# Shaping a minibinder for the minor tail protein

The target is the minor tail protein: MALVATLGKFKKDPQAVLDWDIDWSKWLARAGDTITAVSATVTPSGGLAVDSSSTSASAVKVWLSGGVAGTSYQVTVHITTSGGRQDDRSFQVDCKEM

The starting binder is: MKITKEQLKEIVEEVLEELKDLPKSERTEQNVTMTLANDVADAGGDSEADLDAAQKIGQFIYNMYESGDDPNDPANKQKIKDFVDSL

In silico complex, binder last:
């Protein structure tokens, strides 16, 4: 499957600490895979922080904090599966004082 | 758009069942919206237009929860489907 599109666009106050869940369960069911590794990157760097990323067999929870008001960030979550497959999903966070 | 409105309505039904048993602390704006977006993308709706529609529907559902309306109530579910048709 082609990826590239941003799954959603969200507003965040720099002082908020919020979580996002990304569910791969339907994508994984095609091969019977489970998630074995996760990483998350934020672009641009230096403002919005990934405080943690945790995984179940089929989903990832990412905790985000910080961000510079007026800046938009792309958060990309990368998984590796038990079958050796990899996939990326991303979303956009627009930091605004709220 | 790659995904049809009929497919979107089917996905809405599925998402509402999935969200039905979640505690309120898990039905955040980002969780509701991402649940729908992930299902739309998995159904082949991975274009910008598909995912923009998914976000609008997800936000509509979230706002319904926030106003105290149950999206699984038949009248409210029909409002969601009518919103899908308006896109």
């Amino acid at each position: 499957m082609a990826l590239v599109a941003t799954l959603g666009k969200f507003k965040k106050d720099p002082q908020a600490v919020l979580d996002w869940d990304i569910d791969w369960s339907k994508w994984l069911a095609r091969a019977g895979d489970t998630i074995t590794a996760v990483s998350a990157t934020v672009t641009p760097s230096g403002g919005l922080a990934v405080d943690s990323s945790s995984t179940s067999a089929s989903a990832v929870k990412v905790w985000l904090s910080g961000g510079v008001a007026g800046t938009s960030y792309q958060v990309t979550v990368h998984i590796t599966t038990s079958g050796g497959r990899q996939d990326d999903r991303s979303f956009q966070v627009d930091c605004k004082e709220m | 758009m790659k995904i049809t409105k009929e497919q979107l309505k089917e996905i809405v039904e599925e998402v509402l069942e999935e969200l039905k048993d979640l505690p309120k602390s898990e039905r955040t704006e980002q969780n509701v919206t991402m649940t729908l977006a992930n299902d739309v993308a998995d159904a082949g709706g991975d274009s910008e237009a598909d995912l923009d529609a998914a976000q609008k529907i997800g936000q509509f559902i979230y706002n319904m929860y926030e106003s105290g309306d149950d999206p699984n109530d038949p009248a409210n579910k029909q409002k969601i489907k009518d919103f899908v048709d308006s896109l």

All structures and changes in binding described here are computed predictions, not measurements.

## Along the target's backbone

Binder Gln55, in helix 3, rests against target Gly8 and Lys9 and hydrogen-bonds to the latter's backbone. Should Q55N be considered a gain-of-binding mutant?

No, it is predicted to lose binding, and the starting design remains the current lead. Asn55 only grazes the target, and binder Leu51 loses contact with target Leu7. In this setting, the shorter amide seems unable to reach the backbone.

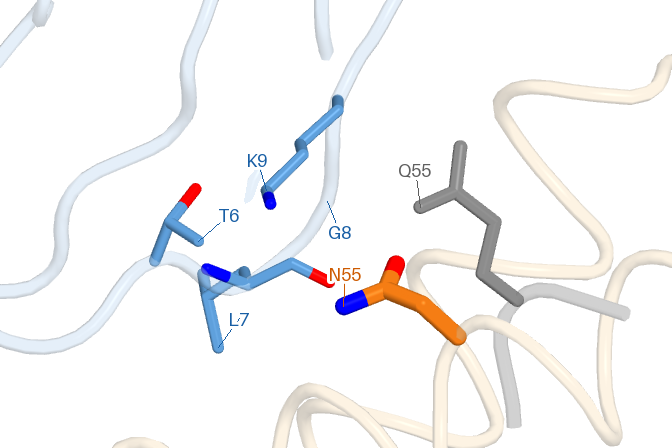
Q55N beside target Leu7, Gly8 and Lys9, with the old side chain gray, the new one orange and target residues blue. In every panel, a dashed line is a polar contact in that particular model; a bond that most other predictions lack is treated as absent in the text.

Binder Asn38, in helix 2, hydrogen-bonds to target Arg89. With N38D+Q55N, which also shortens Gln55 again, would the binder hold on more firmly?

Yes, more firmly in the model, and this becomes the current lead. Asp38 forms a salt bridge with target Arg89 and lies against target Asp23, bonding to its backbone. Asn55 now bonds to the backbone of target Leu7 and Lys9. Since Q55N alone loses ground, N38D appears to make the difference, perhaps by seating the binder so that Asn55 can reach.

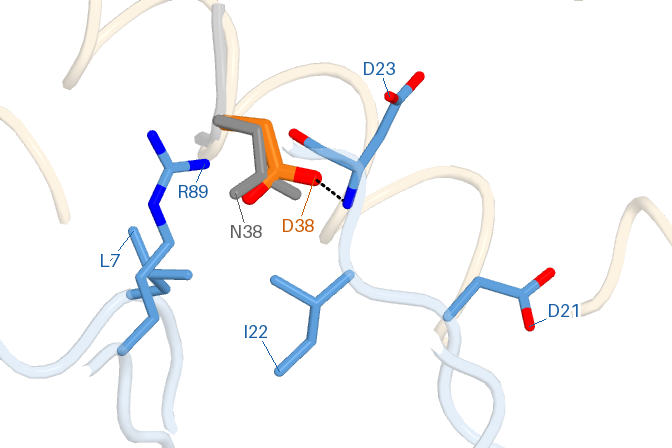
N38D with target Ile22, Asp23 and Arg89.

## Helix 2 and its flanks

Binder Asp42, in helix 2, touches target Lys26, makes a backbone hydrogen bond to target Arg30 and pairs with target Arg89. Binder Asp46, in a loop, brushes target Ala5. Does D42Y+D46I damage binding?

It does; predicted binding suffers. Tyr42 lies against target Lys26, Trp27 and Arg30, while Ile46 remains peripheral. The ring probably cannot repay the lost salt bridge and hydrogen bond, though either mutation could contribute.

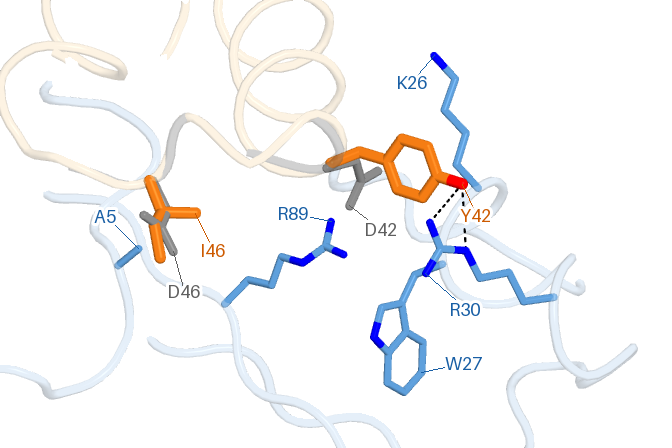
D42Y+D46I with target Ala5, Lys26, Trp27, Arg30 and Arg89.

Binder Asp39, in helix 2, leans on target Lys26 and forms a salt bridge with it. Does D39G count as a gain in binding?

No, the predicted loss is large, and the model cannot place the binder reliably. Glycine removes the charge pair and may also loosen the helix.

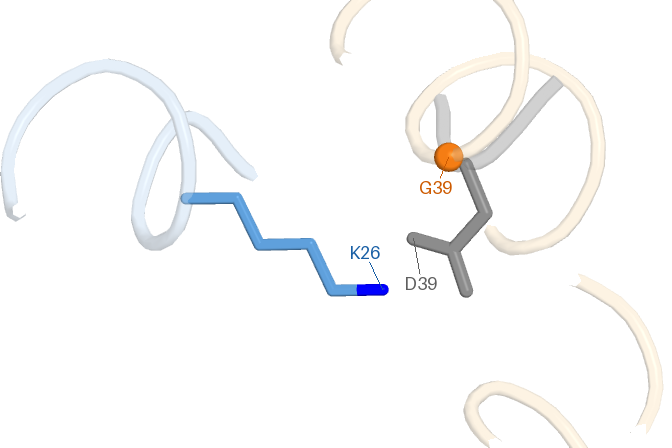
D39G beside target Lys26.

Also in helix 2, binder Asn31 hydrogen-bonds to target Asp19 and Asp21, including the latter's backbone, and binder Ala37 sits against target Leu7. Would N31V+A37I give a firmer hold?

No, a far weaker one is predicted, with no dependable bound arrangement. Valine's side chain cannot make those hydrogen bonds, and isoleucine may crowd the target's leucine. Either could be responsible.

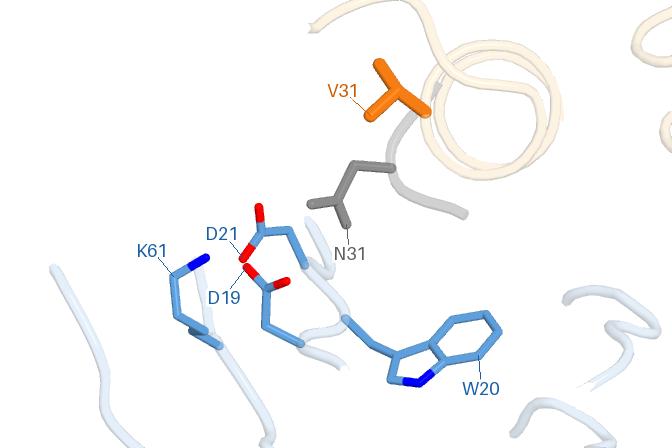
N31V with target Asp19, Trp20 and Asp21.

From helix 1, binder Glu14 makes another salt bridge to target Lys26. Does E14W harm binding?

It does; modelled binding suffers badly, and the binder's position becomes uncertain. A bulky, neutral ring is probably a poor substitute for an acid beside this lysine.

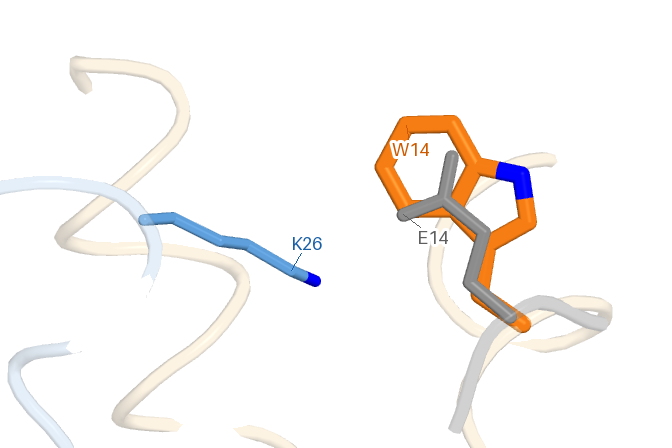
E14W beside target Lys26.

Binder Glu26, in a loop, pairs with target Lys61 but lies near the like charges of target Asp19 and Asp21. Is E26D+A37K, which also replaces the alanine against target Leu7, a gain-of-binding mutant?

No, it loses heavily in the prediction, and no trustworthy complex emerges. A long, charged lysine may fit badly against leucine, but this pair alone cannot separate the two effects.

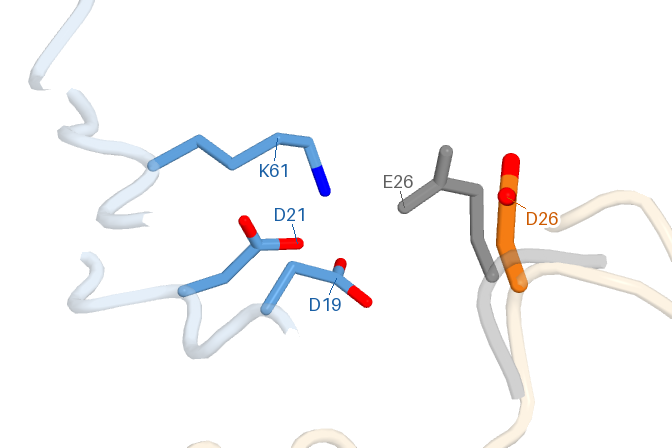
E26D, with the mutant laid onto the earlier design's pose, near target Asp19, Asp21 and Lys61.

## Contacts from helices 3 and 1

The current lead still carries just N38D+Q55N, and its Leu51, in helix 3, touches target Leu7. Would L51F make it hold on more firmly?

Yes, a firmer hold is predicted, and L51F joins the current lead. Phe51 spreads across target Ala5, Thr6 and Leu7, while binder Asp38 gains contact with target Ile22. The broad ring plausibly covers this target loop better than leucine does.

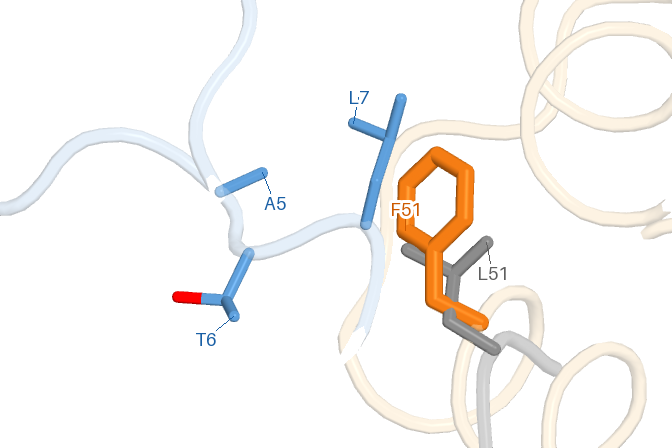
L51F with target Ala5, Thr6 and Leu7.

E14D shortens the helix 1 acid that pairs with target Lys26. Does it damage binding?

It doesn't; computed binding is about the same, and the current lead keeps Glu14. Asp14 preserves the salt bridge. Taken with E14W, this suggests that charge matters more here than exact length.

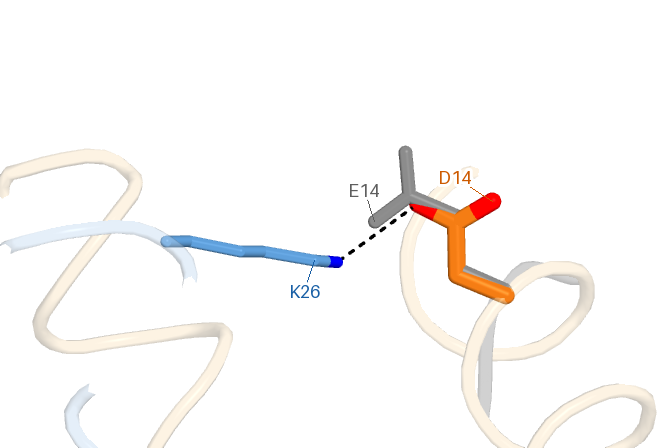
E14D beside target Lys26.

## Around target Phe10 and the acidic strand

In helix 2, binder Gln30 nestles against target Phe10 and Trp20 and bonds to the backbone of target Asp19. Binder Thr33 also touches that phenylalanine. Should Q30M+T33F be considered a gain in binding?

No, predicted binding falls sharply, leaving no reliable placement. Methionine gives up the side-chain hydrogen bond, and the new ring may be too large. Their shares of the loss are unknown.

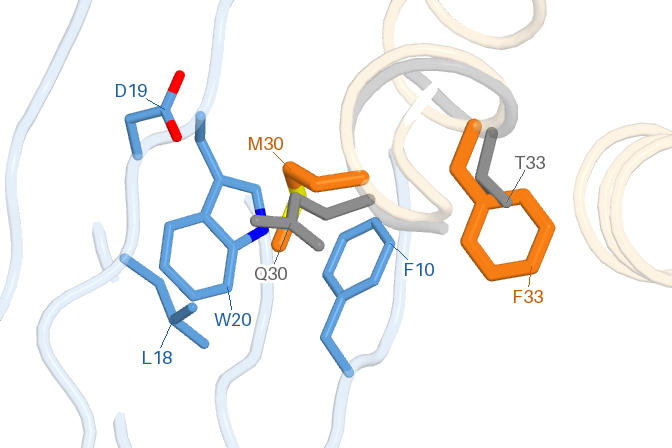
Q30M+T33F laid onto the earlier design's pose, with target Phe10, Asp19 and Trp20.

Q30L+N55K replaces that same glutamine along with the asparagine bonded to the backbone of target Leu7 and Lys9. Would the binder grip more firmly?

No, far less firmly according to the model, which finds no convincing way to seat it. Both amides bond to target backbone, so replacing them probably removes two anchors at once.

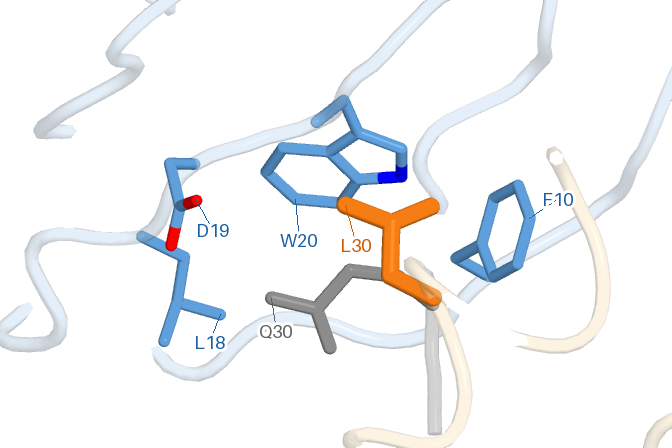
Q30L, with the mutant laid onto the earlier design's pose, near target Phe10, Asp19 and Trp20.

Binder Glu26 still sits by target Lys61, Asp19 and Asp21. Does E26D by itself hurt binding?

It doesn't; predicted binding holds roughly steady, and the current lead is unchanged. Asp26 loses the salt bridge but also escapes target Asp21, effects that may cancel. Binder Met34 loses contact with target Phe91. This result points to A37K as the likelier problem in the earlier pair.

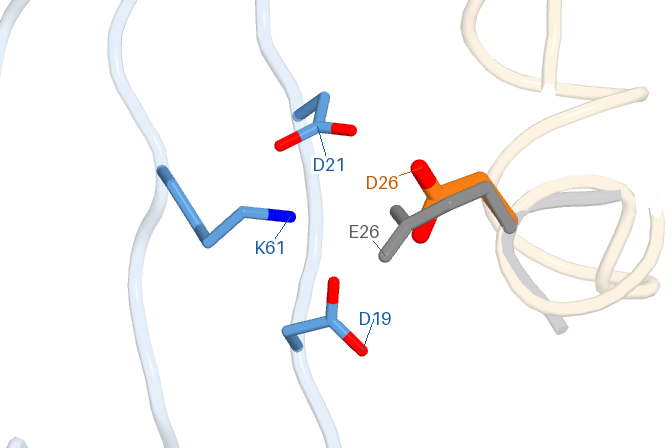
E26D with target Asp19, Asp21 and Lys61.

Binder Asn31 bonds to target Asp19 and the backbone of target Asp21, while binder Asp39 pairs with target Lys26. Is N31D+D39F a gain-of-binding mutant?

No, it shows a large computed loss. Asp31 trades its hydrogen bonds for a like charge beside target Asp21. Phe39 touches target Lys26 without pairing with it, and binder Glu18 also loses a salt bridge to that lysine. Both mutations plausibly hurt, even though binder Glu26 now avoids the target's acids.

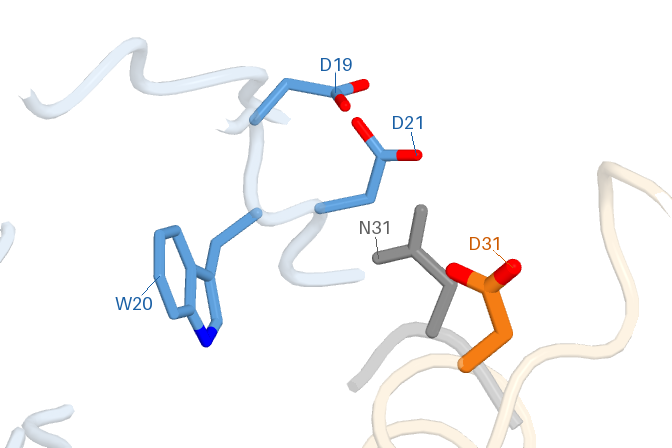
N31D with target Asp19, Trp20 and Asp21.

Binder Asn55 holds the backbone of both target Leu7 and Lys9. With N55H, would the hold be firmer?

No, it is predicted to be less firm. His55 keeps the bond to target Lys9 and touches target Phe10, but loses the bond to target Leu7. The second hydrogen bond seems worth more than the ring's contact.

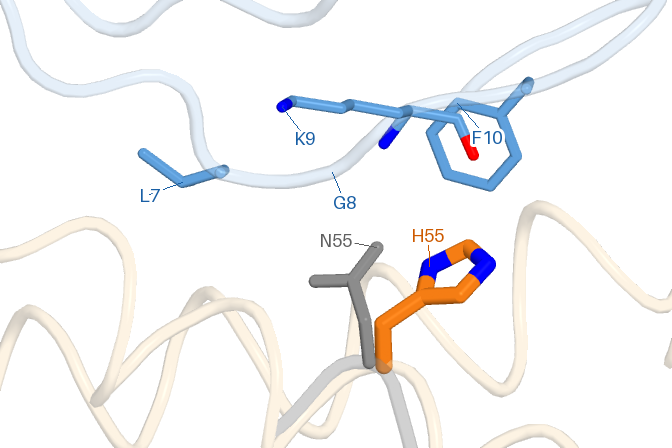
N55H with target Leu7, Gly8, Lys9 and Phe10.

## Around target Leu7 and Arg89

Binder Asp42 engages target Lys26, Arg30 and Arg89, and binder Phe51 covers target Ala5 through Leu7. Does D42A+F51L damage binding?

It does, severely in the prediction, and the complex is no longer well defined. F51L merely restores an earlier lead that had a defined interface, so the further collapse probably reflects losing Asp42 and its salt bridge.

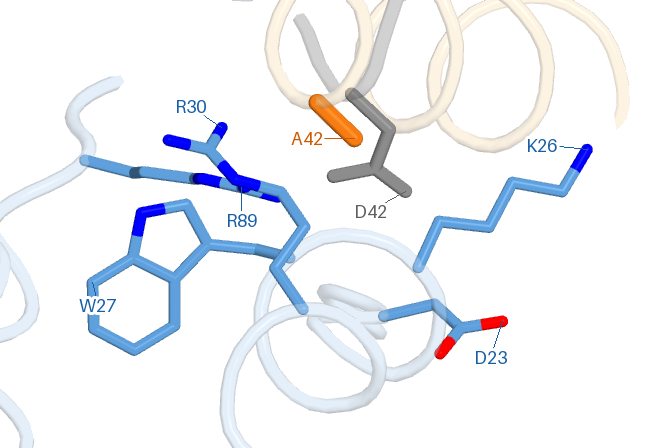
D42A with target Lys26, Arg30 and Arg89.

In helix 2, binder Thr33 touches target Phe10, and binder Ala41 scarcely reaches target Arg89. Should T33I+A41K be considered a gain-of-binding mutant?

Yes, the predicted gain is large, and both mutations enter the current lead. Ile33 still touches target Phe10, and Lys41 only skims target Arg89, so the contacts do not explain the gain. Isoleucine may suit the aromatic ring better than polar threonine, but neither mutation can be credited alone.

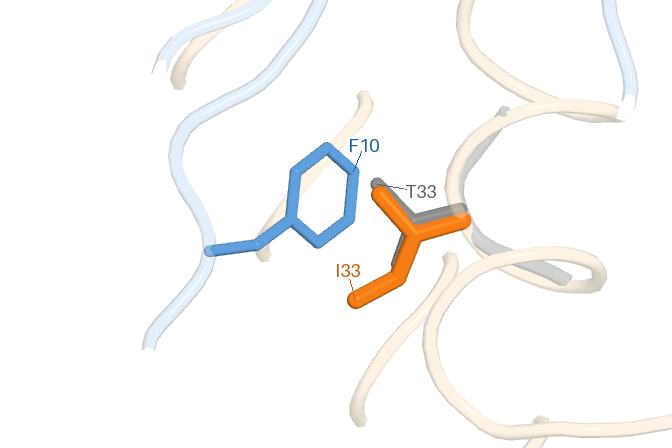
T33I beside target Phe10.

Binder Met34, in helix 2, fits among target Leu7, Phe10 and Ile22, while binder Asn55 bonds to the nearby target backbone. Would M34W+N55W hold the target more firmly?

No, much less firmly in the model, with no credible bound position. Two tryptophans may overfill this area, and the asparagine's bonding pattern is probably lost as well.

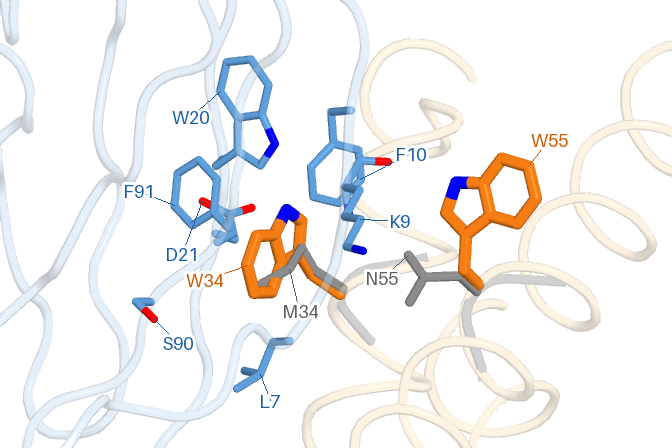
M34W+N55W laid onto the earlier design's pose, with target Leu7, Lys9, Phe10, Trp20 and Phe91.

Binder Asp39 pairs with target Lys26, and binder Lys41 lies just within reach of target Arg89. Does D39W+K41Q impair binding?

It does; predicted binding suffers, and neither mutation is kept. Trp39 rests on target Lys26 and Gln41 meets target Leu7, but the salt bridges from binder positions 39 and 14 both disappear. The added contact probably fails to make up for them.

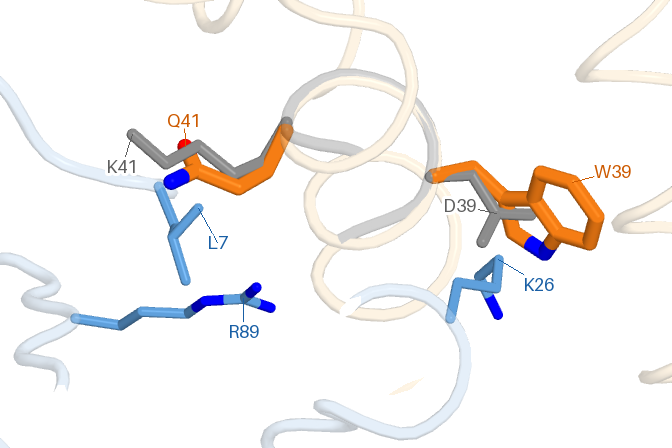
D39W+K41Q with target Leu7, Lys26 and Arg89.

## The whole interface

The best design carries T33I+N38D+A41K+L51F+Q55N. It is predicted to bind far better than the start, through a confidently modelled interface.

Its sequence is: MKITKEQLKEIVEEVLEELKDLPKSERTEQNVIMTLADDVKDAGGDSEADFDAANKIGQFIYNMYESGDDPNDPANKQKIKDFVDSL

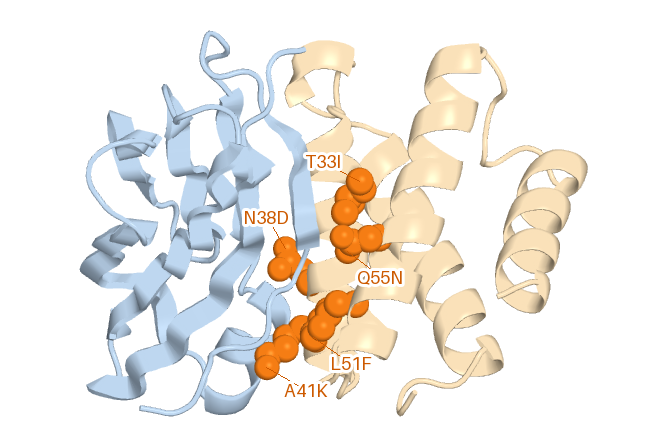
The final complex, with the target pale blue, the binder pale orange and side chains that differ from the start as orange spheres.

The predictions favor well-sized nonpolar side chains over target Leu7, Phe10 and Ile22. The binder supplies Ile33, Met34, a small Ala37 and an aromatic Phe51. Ile33 arrives together with Lys41, whose role is unclear. Mutants with tryptophan at 34, phenylalanine at 33 or larger residues at 37 fare poorly, though each carries a second mutation.

They also favor polar side chains that bond to the target's backbone: binder Gln30, Asn31, Asp38 and Asn55, the last working in company with Asp38. Acids are preferred opposite the target's basic residues, with binder positions 14 and 39 facing target Lys26, and 38 and 42 facing target Arg89. Either acid serves at binder positions 14 and 26. The predictions argue against trading the backbone bonds or the salt bridges to target Lys26 and Arg89 for bulk, and probably against placing an acid at binder position 31, beside target Asp21.